Reading nanobody mutations against MnmE

The target is the tRNA modification GTPase MnmE from Negativicutes, possibly a single domain of it.

Target sequence: MRECIVIGRPNSGKTLFTLNFAKYLGVKSIDMTFRTYDGVMTCRHLSLEDAKRQLCGIDLHKTRSLQSMVLNMPIGKSTVNFKLTDTCGISEQIHADEAIRKGMAQTIGLLRSADFILHLVDLTNVKSDSATQSNIDYEFYHYGVARNAYIMLGNKVDLGSAKDNLPRLASAFPKATVIPISALYNQGFREVKAYVARNI

Starting nanobody, numbered sequentially along the chain: EVQLVESGGGLVQPGGSLTLSCAASGSTRPPDRMAWYRQAPGKKRELVAGISLKGDPDYMDSVKGRFTISRDNAKNSVYLQMNSLRAEDTAVYYCAAFMDDLSRIVAGYWGQGTLVTVSS

Co-folded model of the target and the binder:
């Protein structure tokens, strides 16, 4: 079973994307696995509506957990299973230089095991000089493009000024293919599905 | 299919000036962003300057005040005026154009590069 890892800075929309993409693939309920820093694993059966209500709020868990699910991709007349892992909990520890290094090292460790990578970037945060991009996003990009299966998702394309930032994002990360998306309105999900289908 | 052709590279002394040009052909509309990159031997390609469809420029820090990017949307062309050139500006300069298809992947198109050598 191939594993897709969803990475990005806090508030890039990773959790909303993950759940709405699962819905786009026709899933109504999921068995979600939660993994904490200390290695505790729990599994919960959730409707997608319950998962969105519980996991996408401002009051996201103070526990730092990875969230994984197994999804089915229809390919021709067959279905193929793949694992989708949201890294939301790991990114929340970036508050100091040492904490930043520790959080990045954990994320890089997950990237080594991933079969393919979806890197979310919030398009509303790409607004200054094209040479001044987030060090965290640059490190994700640097490690991701060294793999054969990496793509960048420019999230929040539904917002007014985000359209102008899409080419700027692409030029800042010139080895990345960028798919414009809205995790909120499911814009661009056909292209994401096609990418995932080529990699599972 | 967009094709890019760079020109204007050459040998120049420190403190000198060059103007790079890049023409985009095969496009039915102006690119949403055009940019100049450079790559020195043994180094990674780096973004030097970019310009939006509206003409809003941006620059890497080391070239601010020395380089000026501009574009002519009627000609689908981008220009890089390089003044006060330094030895560290020696590189192959690449033009890139980015076409935003709002429902699809943003594609980057690249030129062949033009060599700029700054040497005394």
């Amino acid at each position: 079973m191939r594993e897709c890892i969803v990475i990005g800075r806090p508030n890039s929309g990773k959790t909303l994307f993950t759940l709405n993409f699962a819905k786009y693939l026709g899933v109504k309920s999921i068995d979600m696995t939660f993994r904490t820093y200390d290695g505790v694993m729990t599994c919960r059966h959730l409707s997608l509506e319950d998962a969105k209500r519980q996991l996408c709020g401002i009051d996201l868990h103070k526990t730092r957990s990875l969230q994984s699910m197994v999804l089915n991709m229809p390919i021709g007349k067959s279905t193929v299973n793949f694992k989708l892992t949201d890294t939301c909990g790991i990114s929340e520890q970036i508050h100091a230089d040492e904490a930043i290094r520790k959080g990045m090292a954990q994320t890089i460790g997950l990237l080594r095991s991933a079969d393919f990578i979806l890197h979310l970037v919030d398009l509303t945060n790409v607004k200054s000089d094209s040479a001044t991009q987030s060090n965290i996003d640059y490190e994700f990009y640097h490690y991701g493009v060294a793999r054969n299966a990496y793509i960048m998702l420019g999230n929040k394309v539904d917002l007014g000024s985000a359209k102008d930032n899409l080419p700027r994002l692409a030029s800042a990360f010139p080895k990345a293919t960028v798919i414009p998306i809205s995790a909120l309105y499911n814009q661009g999900f056909r292209e994401v599905k096609a990418y995932v289908a080529r990699n599972i | 299919e967009v094709q890019l052709v760079e020109s204007g590279g050459g040998l120049v002394q420190p403190g000198g000036s060059l103007t790079l040009s890049c023409a985009a052909s095969g496009s039915t509309r102006p690119p949403d962003r055009m940019a100049w990159y450079r790559q020195a031997p043994g180094k990674k390609r780096e973004l030097v300057a970019g310009i939006s469809l509206k003409g809003d420029p941006d620059y890497m820090d080391s070239v601010k005040g020395r380089f000026t990017i501009s574009r002519d949307n009627a000609k689908n062309s981008v220009y890089l005026q390089m003044n006060s050139l330094r030895a560290e500006d020696t590189a192959v300069y690449y033009c890139a154009a980015f076409m935003d298809d709002l429902s699809r992947i943003v594609a980057g198109y690249w030129g062949q590069g033009t060599l700029v050598t700054v040497s005394s």

Every structure and effect on binding here comes from a computed model of the interface, and none is measured.

Would you expect I105->P, in the binder's CDR3, to strengthen, weaken or preserve binding?

Result: It strengthens binding greatly, by this prediction, and the mutant becomes the incumbent, the best design so far. Isoleucine rests against target T177 and I179, while proline meets I179 and E191. Nearby, binder L102 gains contact with target V157 and binder V106 with target V178, though binder Y37 stops packing against target S171. Proline's ring restricts the backbone, so it may hold the loop in a shape that suits the target's V178 strand.

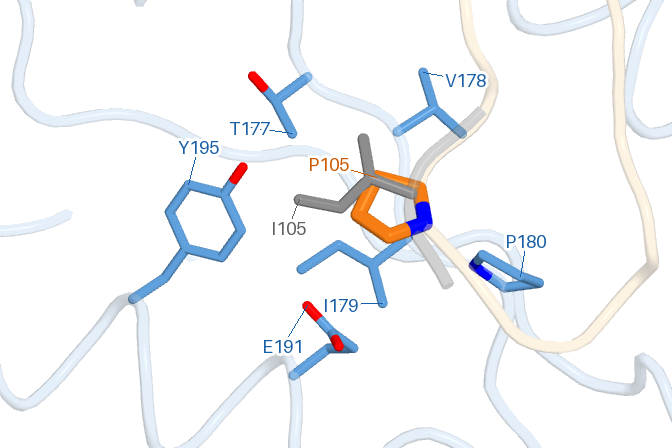
I105->P near target T177, I179 and E191, with the old side chain gray, the new one orange and target residues blue. In every panel, a dashed line is a polar contact in that particular model; the discussion ignores those that don't recur across predictions.

Tighter or looser binding after G108->K, further along CDR3?

Result: Much looser, in the model. Glycine has no lasting contact with the target, and the lysine mutant cannot be placed reliably, so contacts do not explain the loss. The loop may need glycine's small size or backbone freedom.

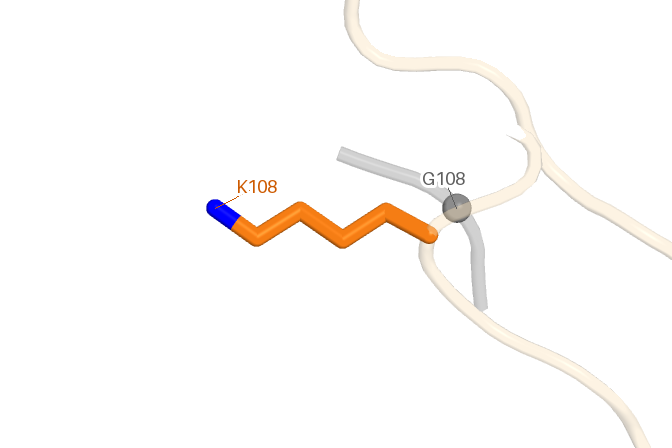
G108->K laid onto the incumbent's pose, with no target residue close enough to draw.

Rank the CDR3 mutant S103->M against the incumbent: which binds more strongly?

Result: The incumbent, by a wide predicted margin. Serine only grazes target P180 and E191. The mutant adopts a different pose, where methionine lies against target R44 and makes a backbone hydrogen bond to target T42. These contacts belong to another arrangement, so they cannot be read as additions to the old interface.

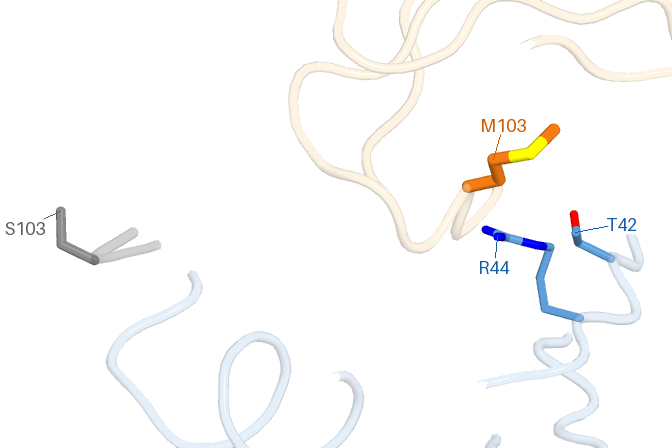
S103->M near target T42 and R44, with the old binder laid onto the new pose.

Does L102->I in CDR3 strengthen, weaken or preserve binding?

Result: It weakens binding sharply, by this estimate. Leucine nestles among target V157, A162, K163 and L166, whereas isoleucine keeps only V157 and K163. A new salt bridge from binder K54 to target D164 does not compensate. The two side chains are the same size, so branching closer to the backbone probably spoils the fit.

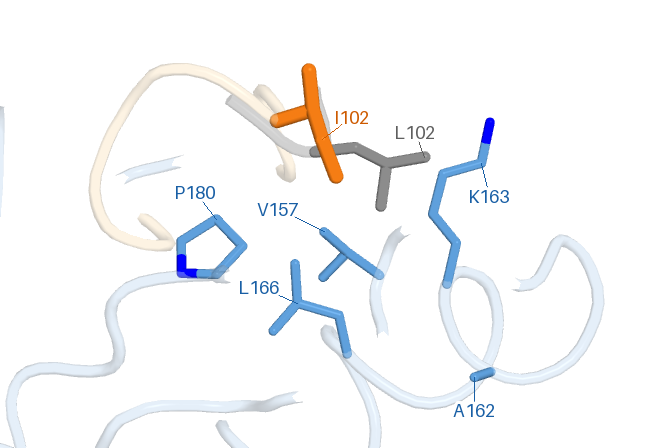
L102->I among target V157, A162, K163 and L166.

Is binding tighter or looser after F98->I, near the start of CDR3?

Result: Far looser, as modelled. Phenylalanine lies against A170 and S171 on a target helix, and with isoleucine no dependable pose emerges. A flat ring may cover these small residues in a way that a shorter, branched side chain cannot.

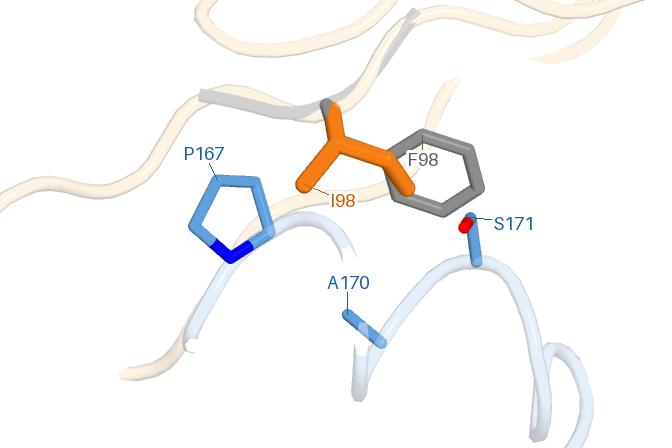
F98->I laid onto the incumbent's pose, near target P167, A170 and S171.

Which binds more strongly, the incumbent or its CDR2 mutant D58->K?

Result: The incumbent is predicted to be much stronger. Aspartate forms a salt bridge with target R168 in the starting design, though in the incumbent it only brushes R168 and S128. The lysine mutant has no convincing placement. A positive charge near the target's arginine could be unfavorable, but that is an inference.

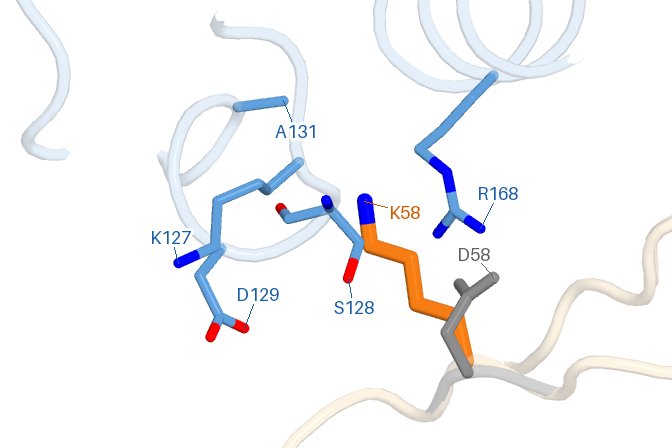
D58->K laid onto the incumbent's pose, near target S128, D129 and R168.

What is your best estimate for D32->Y in CDR1: stronger, weaker or preserved binding?

Result: Much weaker, by this prediction. Aspartate sits against target P167, and the model cannot settle on a pose for the mutant. Aromatic rings often stack well on proline, but this spot may lack the room, or the loop may depend on aspartate.

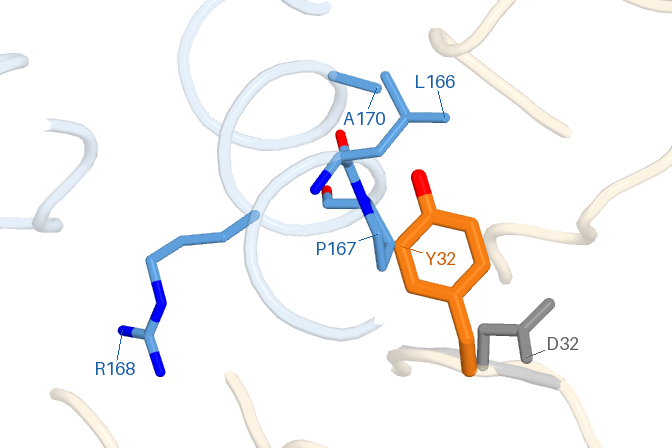
D32->Y laid onto the incumbent's pose, near target L166, P167 and R168.

Tighter or looser binding after D58->Q in CDR2?

Result: Much looser, the model predicts. The pose changes, and glutamine rests on target L166 in place of aspartate's faint contacts with target S128 and R168. Since neutral glutamine loses as well as lysine, repulsion alone cannot account for both. Aspartate's negative charge or short length probably matters.

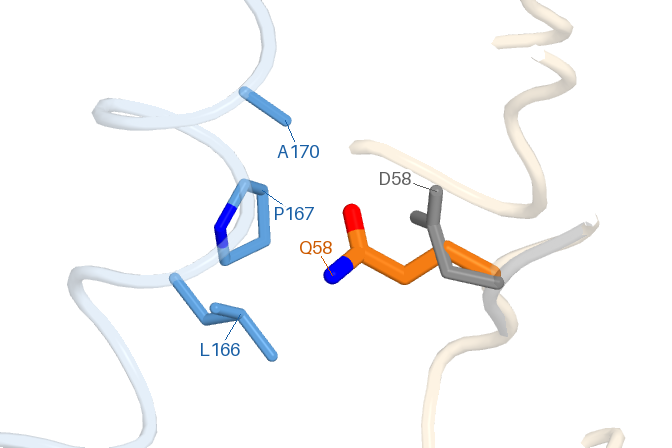
D58->Q near target L166, P167 and A170, with the old binder laid onto the new pose.

Rank F98->T in CDR3 against the incumbent: which holds the target better?

Result: The incumbent, by a large computed margin. Small, polar threonine replaces the ring that covers target A170 and S171, and the mutant's placement is uncertain. Together with the isoleucine mutant, this suggests a need for a large or aromatic side chain.

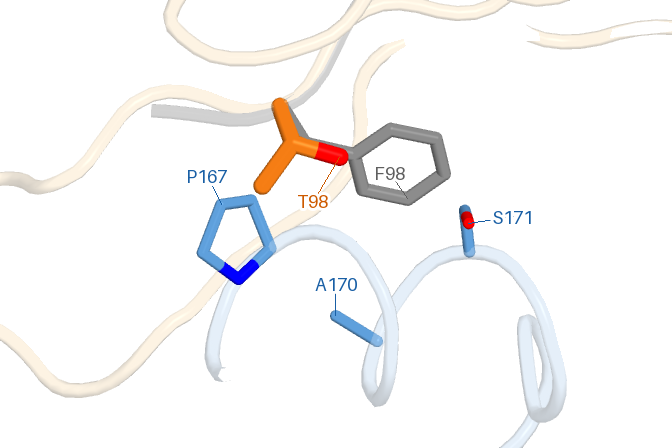
F98->T laid onto the incumbent's pose, near target P167, A170 and S171.

Would D100->V in CDR3 strengthen, weaken or preserve binding?

Result: It strengthens binding greatly, by this estimate, and the new incumbent carries I105->P/D100->V. Aspartate touches target L166, while valine reaches both L166 and P167. Binder Y37 again packs against target S171, and binder L102 trades target V157 for P180. Leucine and proline offer a nonpolar surface, so valine plausibly covers it without the cost of stripping water from a charge.

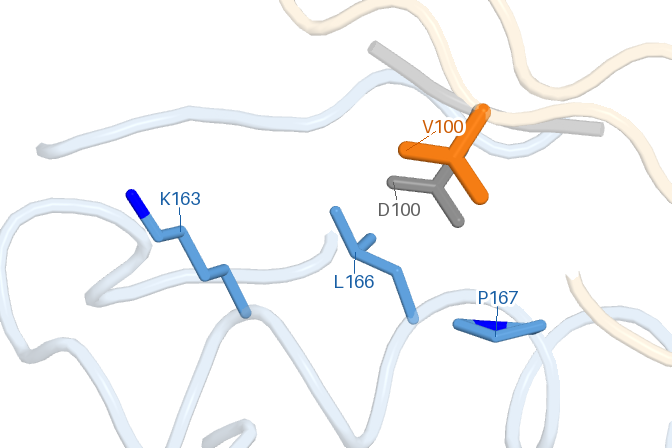
D100->V beside target K163, L166 and P167.

Tighter or looser after R33->Y in CDR1?

Result: Neither, really, as predicted, and the incumbent stays. Both side chains lie against target P167, R168 and S171. Tyrosine gives up the hydrogen bond to S171 but removes a positive charge beside R168. Binder K54 and D58 gain salt bridges with target D164 and R168, respectively, and binder L102 regains target V157, while binder L47 loses target S130. The gains and losses may simply cancel.

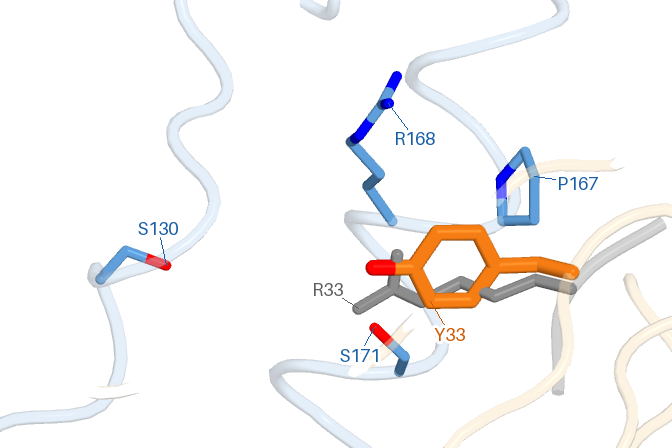
R33->Y beside target P167, R168 and S171.

Which binds more strongly, the CDR3 mutant P105->L or the incumbent?

Result: The incumbent appears far stronger in the model. Its proline now sits against target T177 and E191, whereas leucine only skims V178, I179 and P180. Binder L102 also loses its packing with target P180, as does binder V106 with target V178. These losses at neighboring positions support the idea that proline shapes the loop.

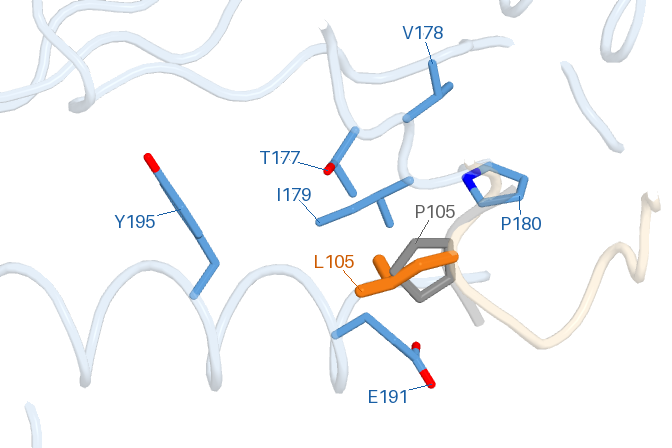
P105->L near target T177, V178, I179, P180 and E191.

Does Y59->L in CDR2 strengthen, weaken or preserve binding?

Result: It preserves binding, by this estimate, and is not carried forward. Tyrosine has a backbone hydrogen bond to target S130, while leucine makes no persistent contact. Binder L47 shifts from target S130 to D129, and binder R33 trades packing against target S171 for a salt bridge with D129. Binder D58 also bonds to the backbone of target D129. This target loop seems to accept alternative sets of contacts.

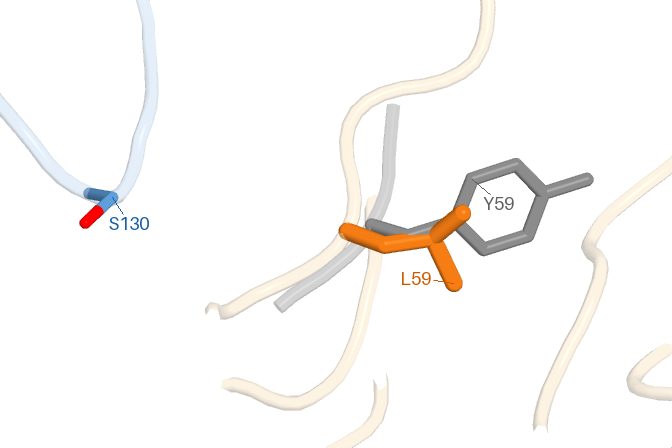
Y59->L beside target S130.

Tighter or looser binding after V106->Y in CDR3?

Result: Far looser, by prediction. Valine fits against target A170 and V178 and shares a backbone-to-backbone hydrogen bond with V178. Tyrosine keeps that bond and the A170 contact, and it reaches target L166, bonding to its backbone. However, the packing against V178 disappears, and binder P105 loses target T177. The bulky ring probably disturbs the fit along the strand by more than an extra hydrogen bond can repay.

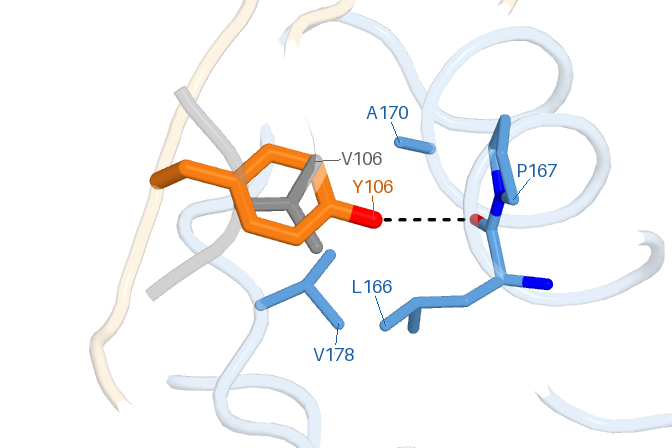
V106->Y among target L166, A170 and V178.

Rank F98->Y in CDR3 against the incumbent: which binds more strongly?

Result: Neither; they look equivalent in the model, so phenylalanine stays. Tyrosine still covers target A170 and S171 and also touches P167. Set beside the isoleucine and threonine mutants of the earlier incumbent, this points to the aromatic ring as the useful feature.

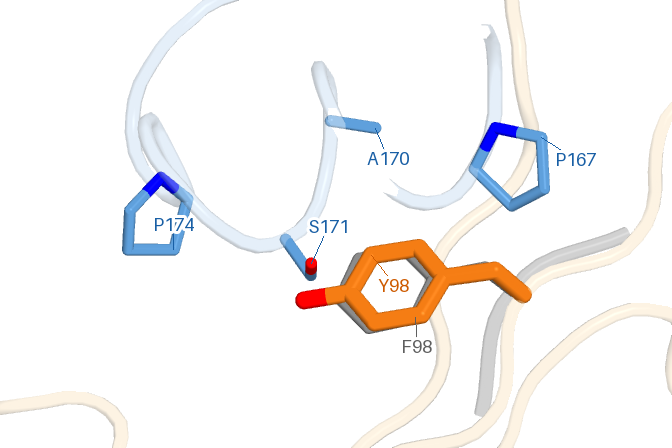
F98->Y beside target P167, A170 and S171.

Would you expect R104->S in CDR3 to strengthen, weaken or preserve binding?

Result: It preserves predicted binding, and the incumbent is unchanged. Arginine has only glancing contact with target P180 and E191, and serine with P180 alone. The opposite charges of the binder's arginine and the target's glutamate apparently contribute little.

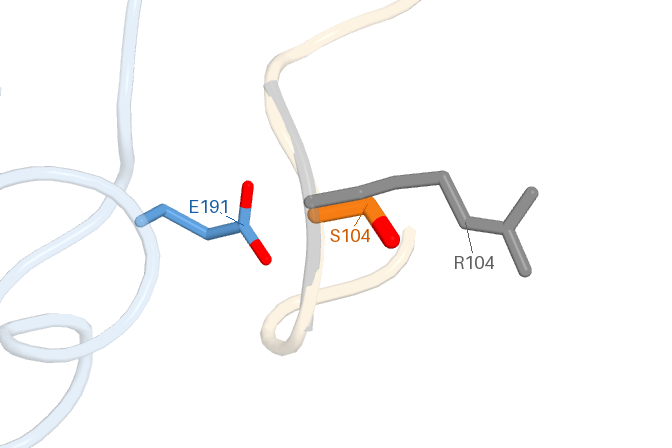
R104->S near target E191.

Tighter or looser after P105->M in CDR3?

Result: Much looser, as computed. Methionine leans on target I179 in place of T177 and E191, and binder V106 no longer packs against target V178. Isoleucine, leucine and methionine all fall well short of proline here, and all lack that neighboring contact. Backbone shape thus seems to matter more than nonpolar bulk.

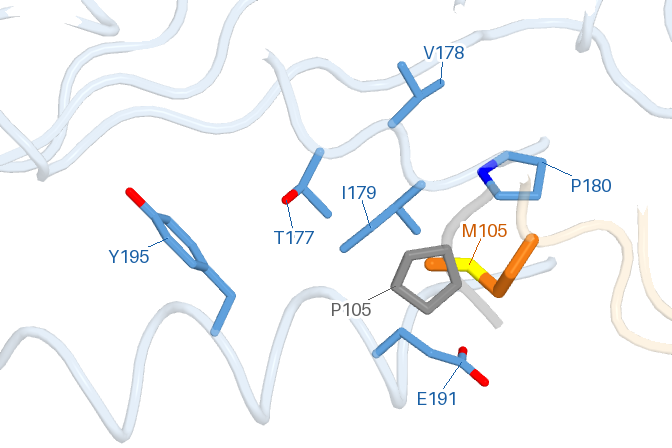
P105->M near target T177, V178, I179 and E191.

Which binds more strongly, the incumbent or the CDR3 mutant A107->Q?

Result: Neither; the predictions are about level, and alanine stays. Neither residue keeps up any contact with the target, which probably explains why a longer, polar side chain is tolerated.

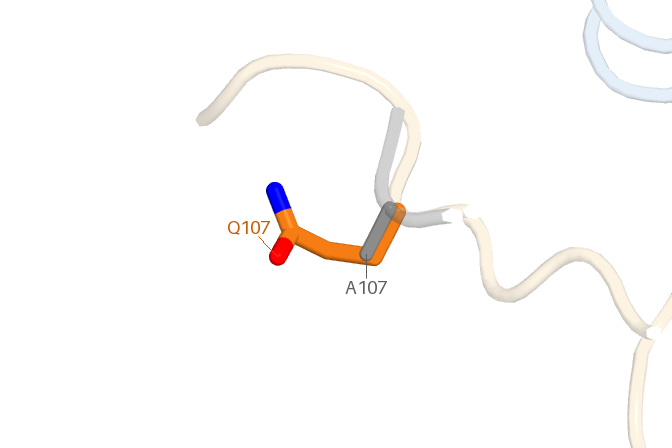
A107->Q, with no target residue close enough to draw.

The best design of the series is I105->P/D100->V. It has a confidently modelled interface and is predicted to bind far better than the starting nanobody.

Final sequence: EVQLVESGGGLVQPGGSLTLSCAASGSTRPPDRMAWYRQAPGKKRELVAGISLKGDPDYMDSVKGRFTISRDNAKNSVYLQMNSLRAEDTAVYYCAAFMVDLSRPVAGYWGQGTLVTVSS

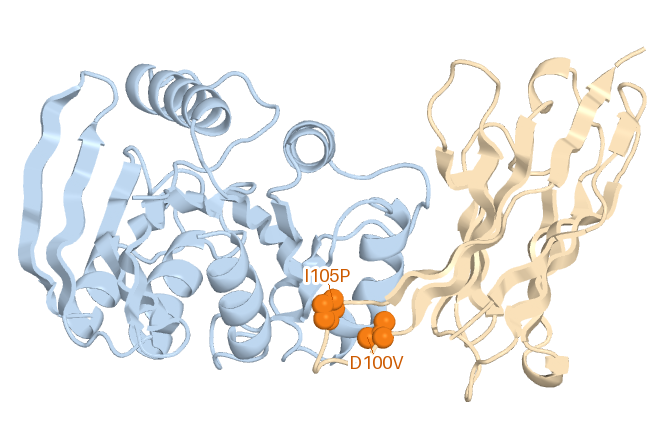
The whole final complex, with the target pale blue, the binder pale orange and the side chains of I105->P/D100->V as orange spheres.

The predictions favor a binder whose CDR3 fits closely against the target helix around L166 to S171 and the strand around V178. Facing the helix, they favor an aromatic ring at binder position 98, nonpolar valine over aspartate at 100, and leucine over isoleucine at 102. Along the strand, they favor proline at binder position 105 and compact valine at 106, whose backbone pairs with target V178.

Around this core, the predictions favor keeping binder D32, D58, S103 and G108, although only a few replacements are sampled. Binder Y37 and W110 rest against target P174, but no mutation tests them. There is some latitude at binder positions 33, 59, 104 and 107. The changes to avoid, by these predictions, are removing the ring at 98, putting tyrosine at 32 or 106, giving up the aspartate at 58, and replacing S103, P105 or G108 with longer side chains.